# Fitting a minibinder to an exonuclease domain

An aspartate on one strand of the target, an exonuclease domain-containing protein, marks the site: together with a nearby glutamate it forms an acidic spot amid nonpolar patches and arginines.

Target sequence: MSPLTWPESLFVVDVEGNGANPPDLVEVAAIPMQAGMPQPDGARSWLIRPPEPIAGRISRIHGITNDMVADAPLWDEVAGDVADVLKNAWICAHSASVEYRVLTRHMPTWQPAGVIDTLRLARATFPGHKAFGLDALITHTRISLDDVAGTRHRAAYDAHATGLLLHHLASHYDMWEAMVVKAVPPGMPGLPEPEPEEDTLW

Starting helical minibinder: MKWEEFEKKLADMYYDQLIKFMFLYYDYKENKDKMSEEKLKVLKDDLKEHLDLFRELAKELGNEDLEEFIEKLFKEVS

The two are predicted to dock like this:
Amino acid sequence: MSPLTWPESLFVVDVEGNGANPPDLVEVAAIPMQAGMPQPDGARSWLIRPPEPIAGRISRIHGITNDMVADAPLWDEVAGDVADVLKNAWICAHSASVEYRVLTRHMPTWQPAGVIDTLRLARATFPGHKAFGLDALITHTRISLDDVAGTRHRAAYDAHATGLLLHHLASHYDMWEAMVVKAVPPGMPGLPEPEPEEDTLW
Amino acid sequence: MKWEEFEKKLADMYYDQLIKFMFLYYDYKENKDKMSEEKLKVLKDDLKEHLDLFRELAKELGNEDLEEFIEKLFKEVS
Repeated sequence: MSPLTWPESLFVVDVEGNGANPPDLVEVAAIPMQAGMPQPDGARSWLIRPPEPIAGRISRIHGITNDMVADAPLWDEVAGDVADVLKNAWICAHSASVEYRVLTRHMPTWQPAGVIDTLRLARATFPGHKAFGLDALITHTRISLDDVAGTRHRAAYDAHATGLLLHHLASHYDMWEAMVVKAVPPGMPGLPEPEPEEDTLW
Repeated sequence: MKWEEFEKKLADMYYDQLIKFMFLYYDYKENKDKMSEEKLKVLKDDLKEHLDLFRELAKELGNEDLEEFIEKLFKEVS
């Protein structure tokens, strides 16, 4: 309820891959933000059977095994549901250009209303700080993850943690527009349109 | 340093950032010749931002082999 006017539809998203070249999706999570707070009760998660197996090193990190996805739907079977959930929504992620590129590649007719990158926002918010990985920023900001369900490196857990980070970062800004000029990656939607001042340029 | 060694060292430290870099890097390798000049510039700038992060980490660790490998990746995407 700070002075920020949050968009009505904003999801924190996170994706996990199989380690292929190019990587295939094996998990997508989307957690809605309401008035600047992540809403885990509204979280949506999709496991996906990738066309190529999950590499053993990757499975060890995120905990998704090939057995877990053996009966999961293929991407084409869930893409419509994912696109419907994220329709006209802002998306937020840590290194969000990755989620944007992966999701737009997998859903070519979908575009978000805007993209917020918490890594870029953190760099603007803490200009003397050096470590901008999610874990390091959670430690730096002293955000508690005690109430975050699930396991680190799973998409829903990481999306929830990123939402708490966005909540913290947003407290440093008085206006939504001031925040988004620091957070939107180049070439991605979400920057305010400039006023049409071009016809007065003399 | 070999690519697999680079992955292992960064995965032990910053899994999220490594995996996200891998998504971008393989998109670049596969699609760079199919992109408009404008889209390619944006992707290259994204890759460089991630490499900057890894460069800072490698300097904190004092790992000269890792620093050298990261500089090679900078050169490739420049």

Every structure and binding effect here is predicted by computation, not measured in a laboratory. Each mutant is compared with the parent sequence, the best design up to that point.

## The central helix and its neighbors

Q: Binder Phe23 rests against target Gly17, Pro23, Val98 and Val102, and binder Leu24 also touches Val98. Are Phe23 to Arg and Leu24 to Ala expected to increase affinity?

A: No; a decrease is expected, and the parent sequence stays. The mutant cannot be placed reliably on the target. Putting a charge on this nonpolar patch while trimming its neighbor probably spoils the packing.

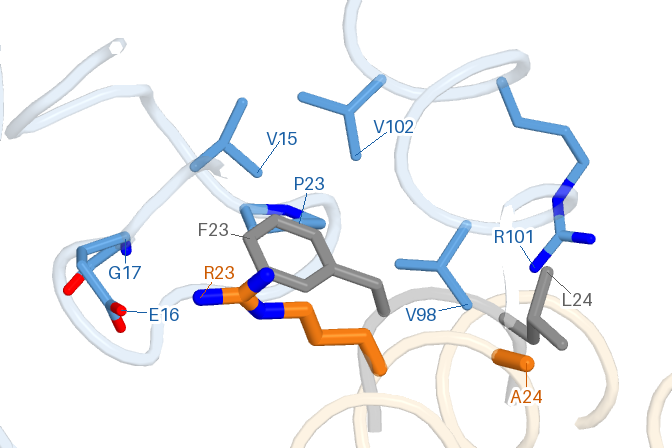
Phe23 to Arg and Leu24 to Ala near target Pro23, Val98 and Val102, with old side chains gray, new ones orange and target residues blue. In every panel, a dashed line is a polar contact in that particular model; the text goes by what most predictions agree on, which may be fewer bonds.

Q: Binder Gln17 hydrogen-bonds to target Ser95. A quick check on Gln17 to Met: gain, loss, or wash?

A: A predicted gain, so Met17 joins the parent sequence. It gives up the hydrogen bond and lies against target Leu119 and Gly133. Burying a flexible, nonpolar side chain here seems worth more than a polar contact that must compete with water.

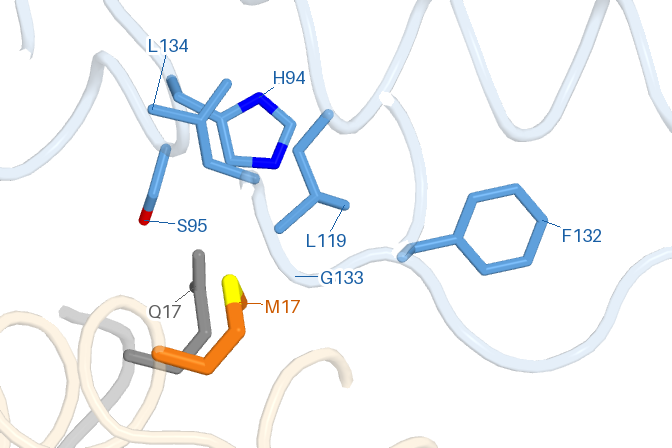
Gln17 to Met beside target Ser95, Leu119 and Gly133.

Q: Binder Leu24 touches target Val98, while binder Leu53, on the third helix, meets target Leu119 and Phe132. Is the interaction likely to be reinforced by Leu24 to Trp with Leu53 to Tyr?

A: No, likely undermined severely, and neither is kept. No dependable bound arrangement emerges. The large rings may not fit where the leucines do, though either could be responsible.

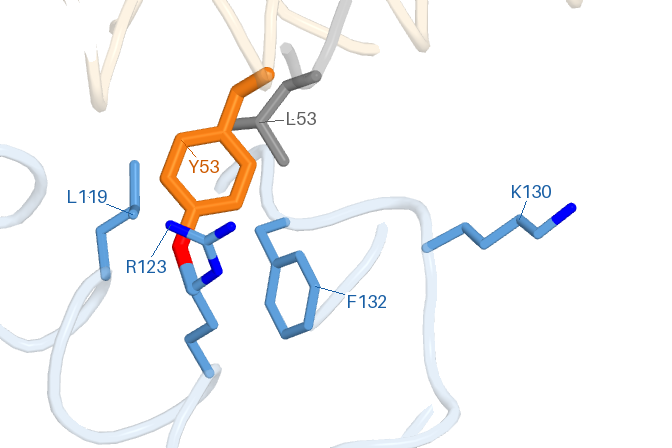
Leu53 to Tyr near target Leu119, Arg123 and Phe132.

Q: Binder Tyr15 contacts target Ile61 and His153, and binder Leu24 and Glu30 contact target Val98 and Pro22, respectively. Would Tyr15 to Phe, Leu24 to Arg and Glu30 to Lys help or hurt?

A: Hurt badly, by prediction, so the parent sequence stands. The new contacts are uncertain, but the added positive charges may be unwelcome near target Arg101 and Arg105.

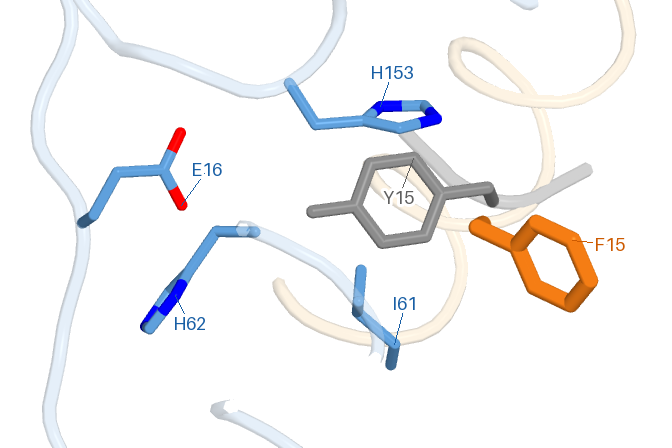
Tyr15 to Phe, overlaid on the parent's pose, with target Glu16, Ile61 and His153.

## The polar contacts around the acidic spot

Q: Binder Tyr26 leans on target Asn21. Binder Asp46 hydrogen-bonds to target Ser97 and forms salt bridges with Arg101 and Arg120. What is the predicted effect of Tyr26 to His with Asp46 to Asn?

A: Negative, strongly so, and both are dropped. The model finds no trustworthy placement. Asparagine keeps aspartate's shape but lacks the charge for salt bridges, a plausible cost, and the smaller ring at 26 may add to it.

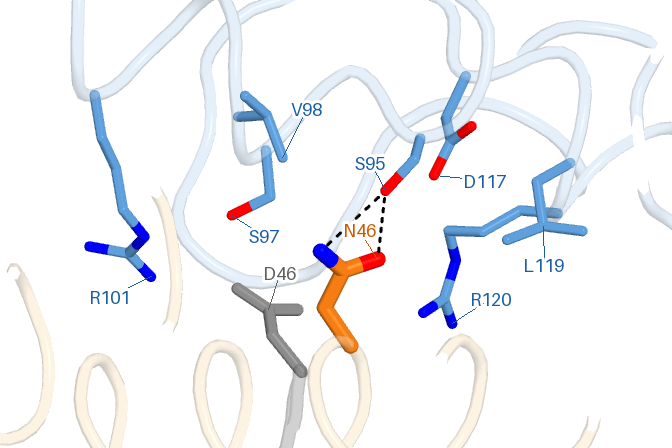
Asp46 to Asn among target Ser97, Arg101 and Arg120.

Q: Binder Leu24 sits on target Val98, binder Asp46 engages target Ser97, Arg101 and Arg120, and binder Glu56 pairs with target Lys130. Take Leu24 to Met, Asp46 to Lys and Glu56 to Trp: gain, loss, or wash?

A: A large predicted loss, and nothing carries forward. How the mutant would sit is unclear. Removing both acids and placing a lysine near the target's arginines probably trades attraction for repulsion.

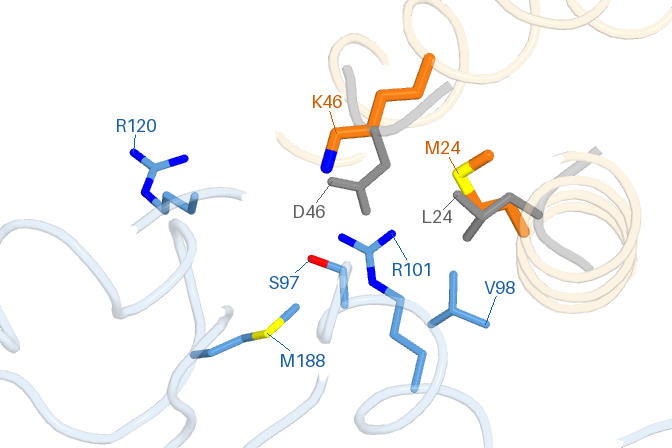
Asp46 to Lys and Leu24 to Met near target Val98, Arg101 and Arg120.

Q: Binder Lys20 forms salt bridges with target Asp14 and Glu99, hydrogen-bonds to the His94 backbone, and lies along His94, Ser95 and Val98. Binder Glu30 touches target Pro22, and binder His50 hydrogen-bonds to target Ser95. Are Lys20 to Leu, Glu30 to Lys and His50 to Phe likely to reinforce the interaction?

A: No, they likely undermine it greatly, leaving the parent sequence in place. With no reliable pose, the reason is an inference: leucine cannot pair with the acidic spot, and phenylalanine cannot replace histidine's hydrogen bond.

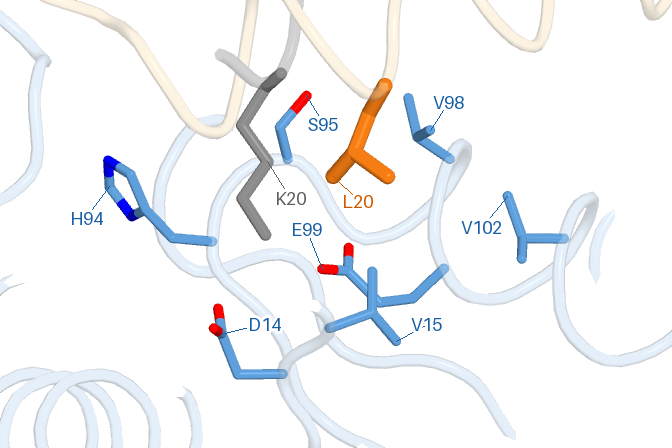
Lys20 to Leu with target Asp14, His94 and Glu99.

## The isoleucine patch and the proline loop

Q: Binder Tyr15 lies against target Ile61 and His153. Is the interaction likely to be reinforced by Tyr15 to His alone?

A: No, likely left about as is, and the parent sequence keeps Tyr15. Histidine retains target Ile61 but loses His153, while binder Ile19 now reaches Ile61. The tyrosine thus appears replaceable, perhaps because its neighbor compensates.

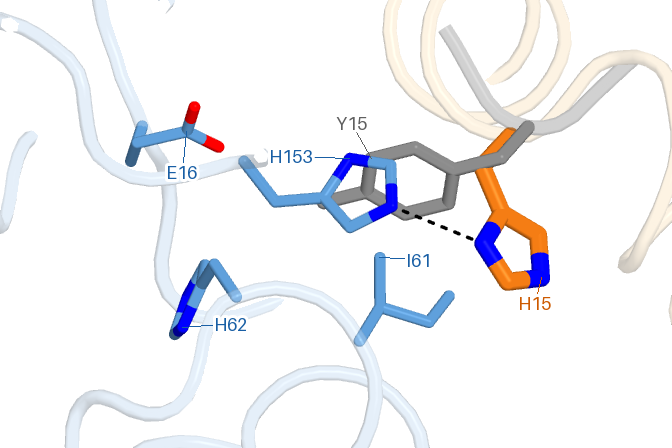
Tyr15 to His beside target Ile61 and His153.

Q: Again, binder Tyr15 touches target Ile61 and His153, while binder Leu24 and Glu30 touch target Val98 and Pro22. Would Tyr15 to Met, Leu24 to Ala and Glu30 to Ser help or hurt?

A: They are predicted to hurt, and are set aside. The mutant's position on the target is uncertain. Shrinking side chains along the central helix may remove too much packing at once.

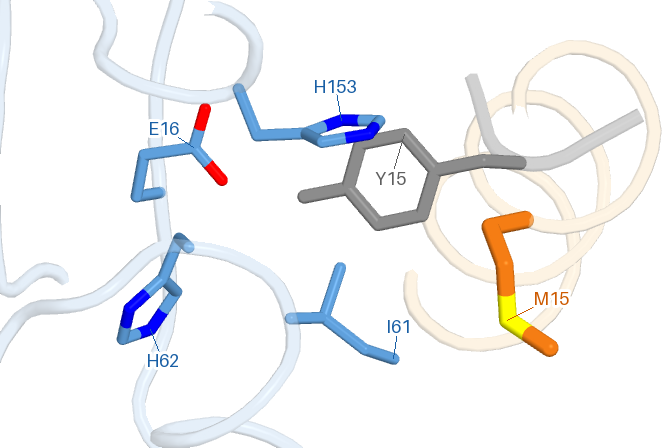
Tyr15 to Met near target Glu16, Ile61 and His153.

Q: Binder Tyr15 meets target Ile61 and His153, binder Lys20 bridges target Asp14 and Glu99, and binder Asp27 only grazes target Arg101. How should Tyr15 to Gln, Lys20 to Tyr and Asp27 to Asn affect binding?

A: Negatively, by a wide computed margin, so the parent sequence holds. No convincing complex forms in the model. Losing the lysine's charge is a natural suspect, although this mutant does not isolate it.

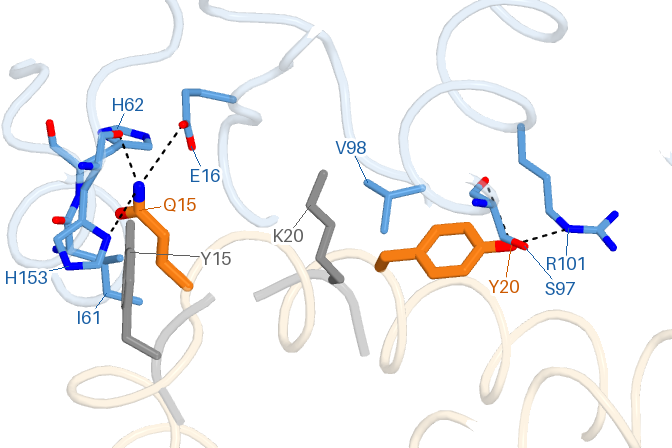
Lys20 to Tyr and Tyr15 to Gln with target Ile61, Val98, Arg101 and His153.

Q: Binder Tyr15 contacts target Ile61 and His153, and binder Tyr26 contacts target Asn21. Are Tyr15 to Ala and Tyr26 to Trp expected to increase affinity?

A: Yes, an increase is expected, and both enter the parent sequence. Trp26 hydrogen-bonds to target Asn21 and spreads over Asn21, Pro22 and Pro23. Ala15 still touches target Ile61, now joined by binder Ile19, and binder Phe23 reaches target Glu16. A broad indole plausibly suits the proline rings, while alanine may let the helix settle closer; either could supply the gain.

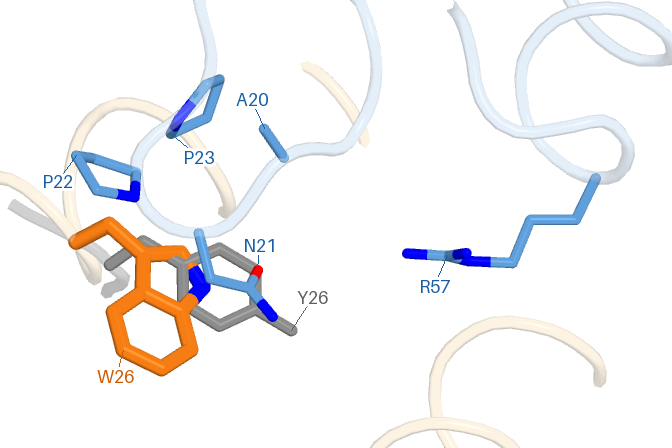
Tyr26 to Trp beside target Asn21, Pro22 and Pro23.

## The flanks of the site

Q: Binder Ala11 touches target Ile61, binder Leu53 touches target Leu119 and Phe132, and Asn63, in a binder loop, has no lasting contact. Consider Ala11 to Leu, Leu53 to Glu and Asn63 to Asp: gain, loss, or wash?

A: A modelled gain, and all three are kept. Leu11 reaches from the first helix to target Arg57 and Ile58. Glu53 forms a salt bridge with target Arg123, rests on Ala131 and Phe132, and hydrogen-bonds to the Phe132 backbone. Asp63 remains unengaged. Binder Glu49 adds a backbone hydrogen bond with target Arg123, while binder Phe23 loses target Glu16. Nonpolar packing on one flank and charge pairing on the other may both contribute.

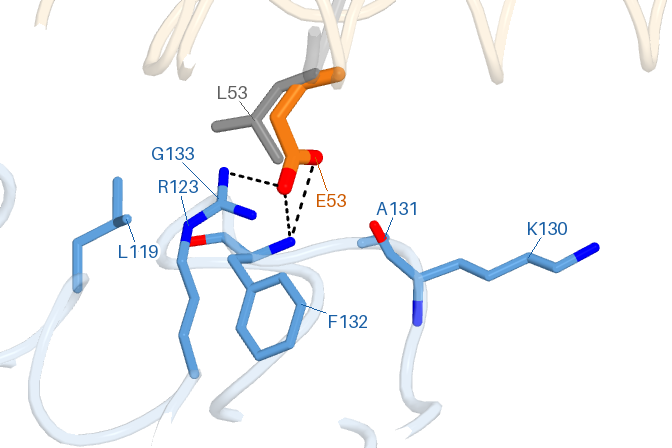
Leu53 to Glu with target Arg123, Ala131 and Phe132.

Q: Binder Ile19 rests on target Ile61, and binder Asn31 makes no consistent contact. Is the interaction likely to be reinforced by Ile19 to Met with Asn31 to Asp?

A: Yes, likely reinforced, and the parent sequence takes both. Met19 spans target Ile61 and His153, Asp31 pairs with target Arg105, and binder Met22 picks up target Ile58. Methionine's longer reach, the new charge pair, or both could explain it.

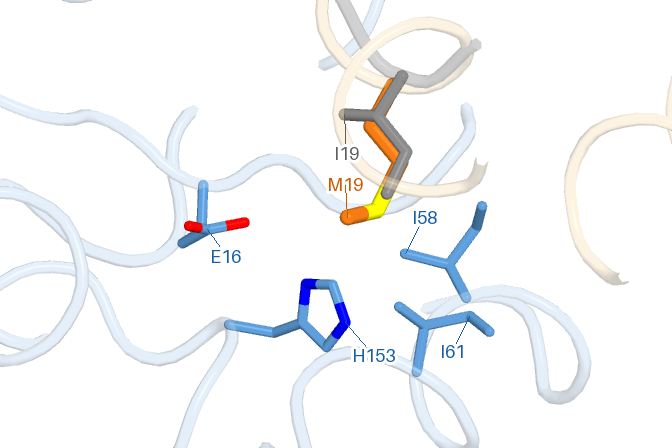
Ile19 to Met near target Ile58, Ile61 and His153.

Q: Binder Leu11 contacts target Arg57 and Ile58, and binder Ala15 touches target Ile61. Binder Trp26 covers target Asn21 and Pro22, hydrogen-bonding to the former. Would restoring the starting residues, through Leu11 to Ala, Ala15 to Tyr and Trp26 to Tyr, help or hurt?

A: Hurt a great deal in the prediction, so the parent sequence is unchanged. Tyr15 hydrogen-bonds to target Glu16 and contacts Ile61, His62 and His153, but Ala11 scarcely reaches target Ile61 and Tyr26 merely leans on target Asn21. Binder Asp16 loses a hydrogen bond to the target Asp135 backbone, and binder Met19 and Glu30 lose target His153 and Pro22, respectively. The tyrosine's local gains seem outweighed by losses across the interface.

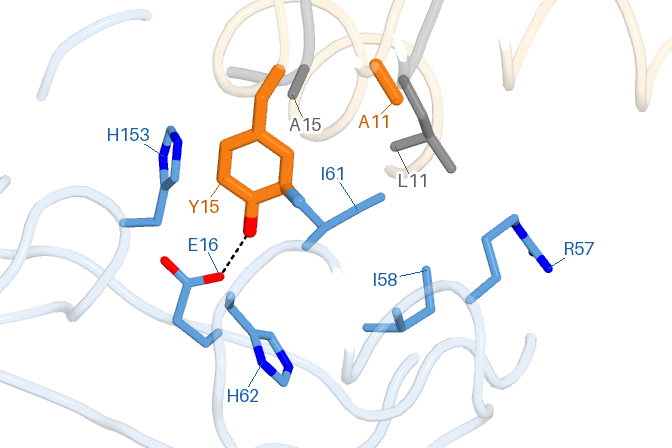
Ala15 to Tyr and Leu11 to Ala with target Glu16, Arg57, Ile58 and Ile61.

Q: Binder Asp27 now forms salt bridges with target Arg101 and Arg105, while binder Lys39 and Leu47 have no steady target partners. What is the predicted effect of Asp27 to Glu, Lys39 to Ser and Leu47 to Ile?

A: Positive, and all three carry forward. Glu27 keeps the same salt bridges, Ser39 brushes target Arg101, Ile47 stays out of contact, and binder Met22 gains target Gly19. Glutamate may reach the arginines more comfortably, but these small contact changes do not clearly explain the gain.

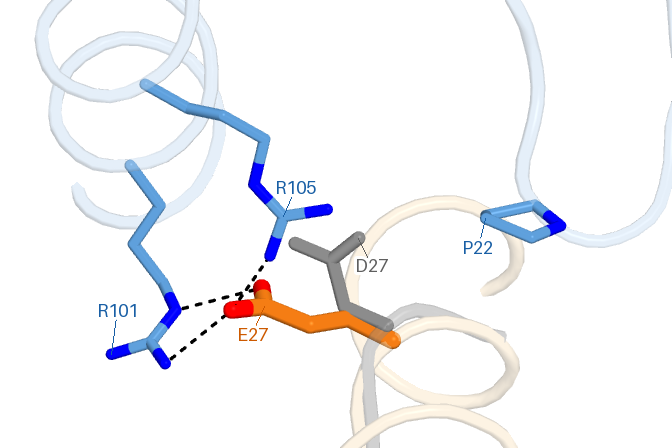
Asp27 to Glu beside target Arg101 and Arg105.

## The whole interface

This mutant is the best design overall, predicted to bind far better than the starting one, with a confidently modelled interface.

Final sequence: MKWEEFEKKLLDMYADMLMKFMFLYWEYKEDKDKMSEESLKVLKDDIKEHLDEFRELAKELGDEDLEEFIEKLFKEVS

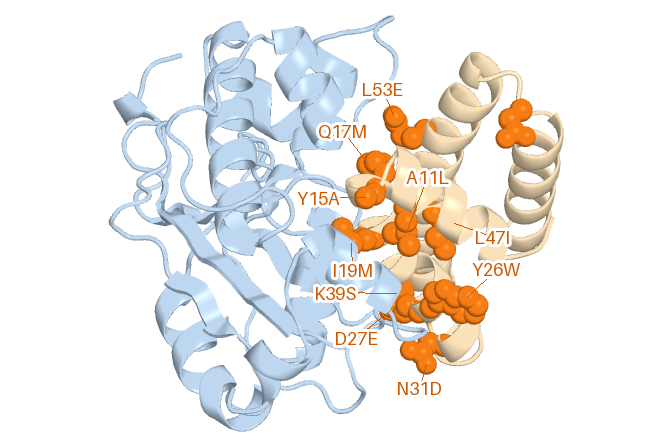
The final complex, with the target pale blue, the binder pale orange and side chains that differ from the start as orange spheres.

At the center, the predictions favor binder Lys20 facing target Asp14 and Glu99, with nonpolar Phe23 and Leu24 over target Val98, and Asp46 and His50 hydrogen-bonding to target Ser97 and Ser95. Every mutant altering these positions fares worse, though none changes just one residue.

Around them, the predictions favor nonpolar reach: binder Met17 on target Leu119, the only gain isolated to one substitution, along with Leu11 and Met19 on target Ile58 and Ile61, and Trp26 on the target's proline loop. Binder position 15 can be as small as alanine. Acids at binder positions 27, 49 and 53 suit the target's arginines; the salt bridge from binder Asp31 does not persist in the final model.

The predictions argue against adding positive charge near those arginines, removing the charge at binder position 20 or 46, and shrinking, enlarging or charging the side chains that cover target Val98.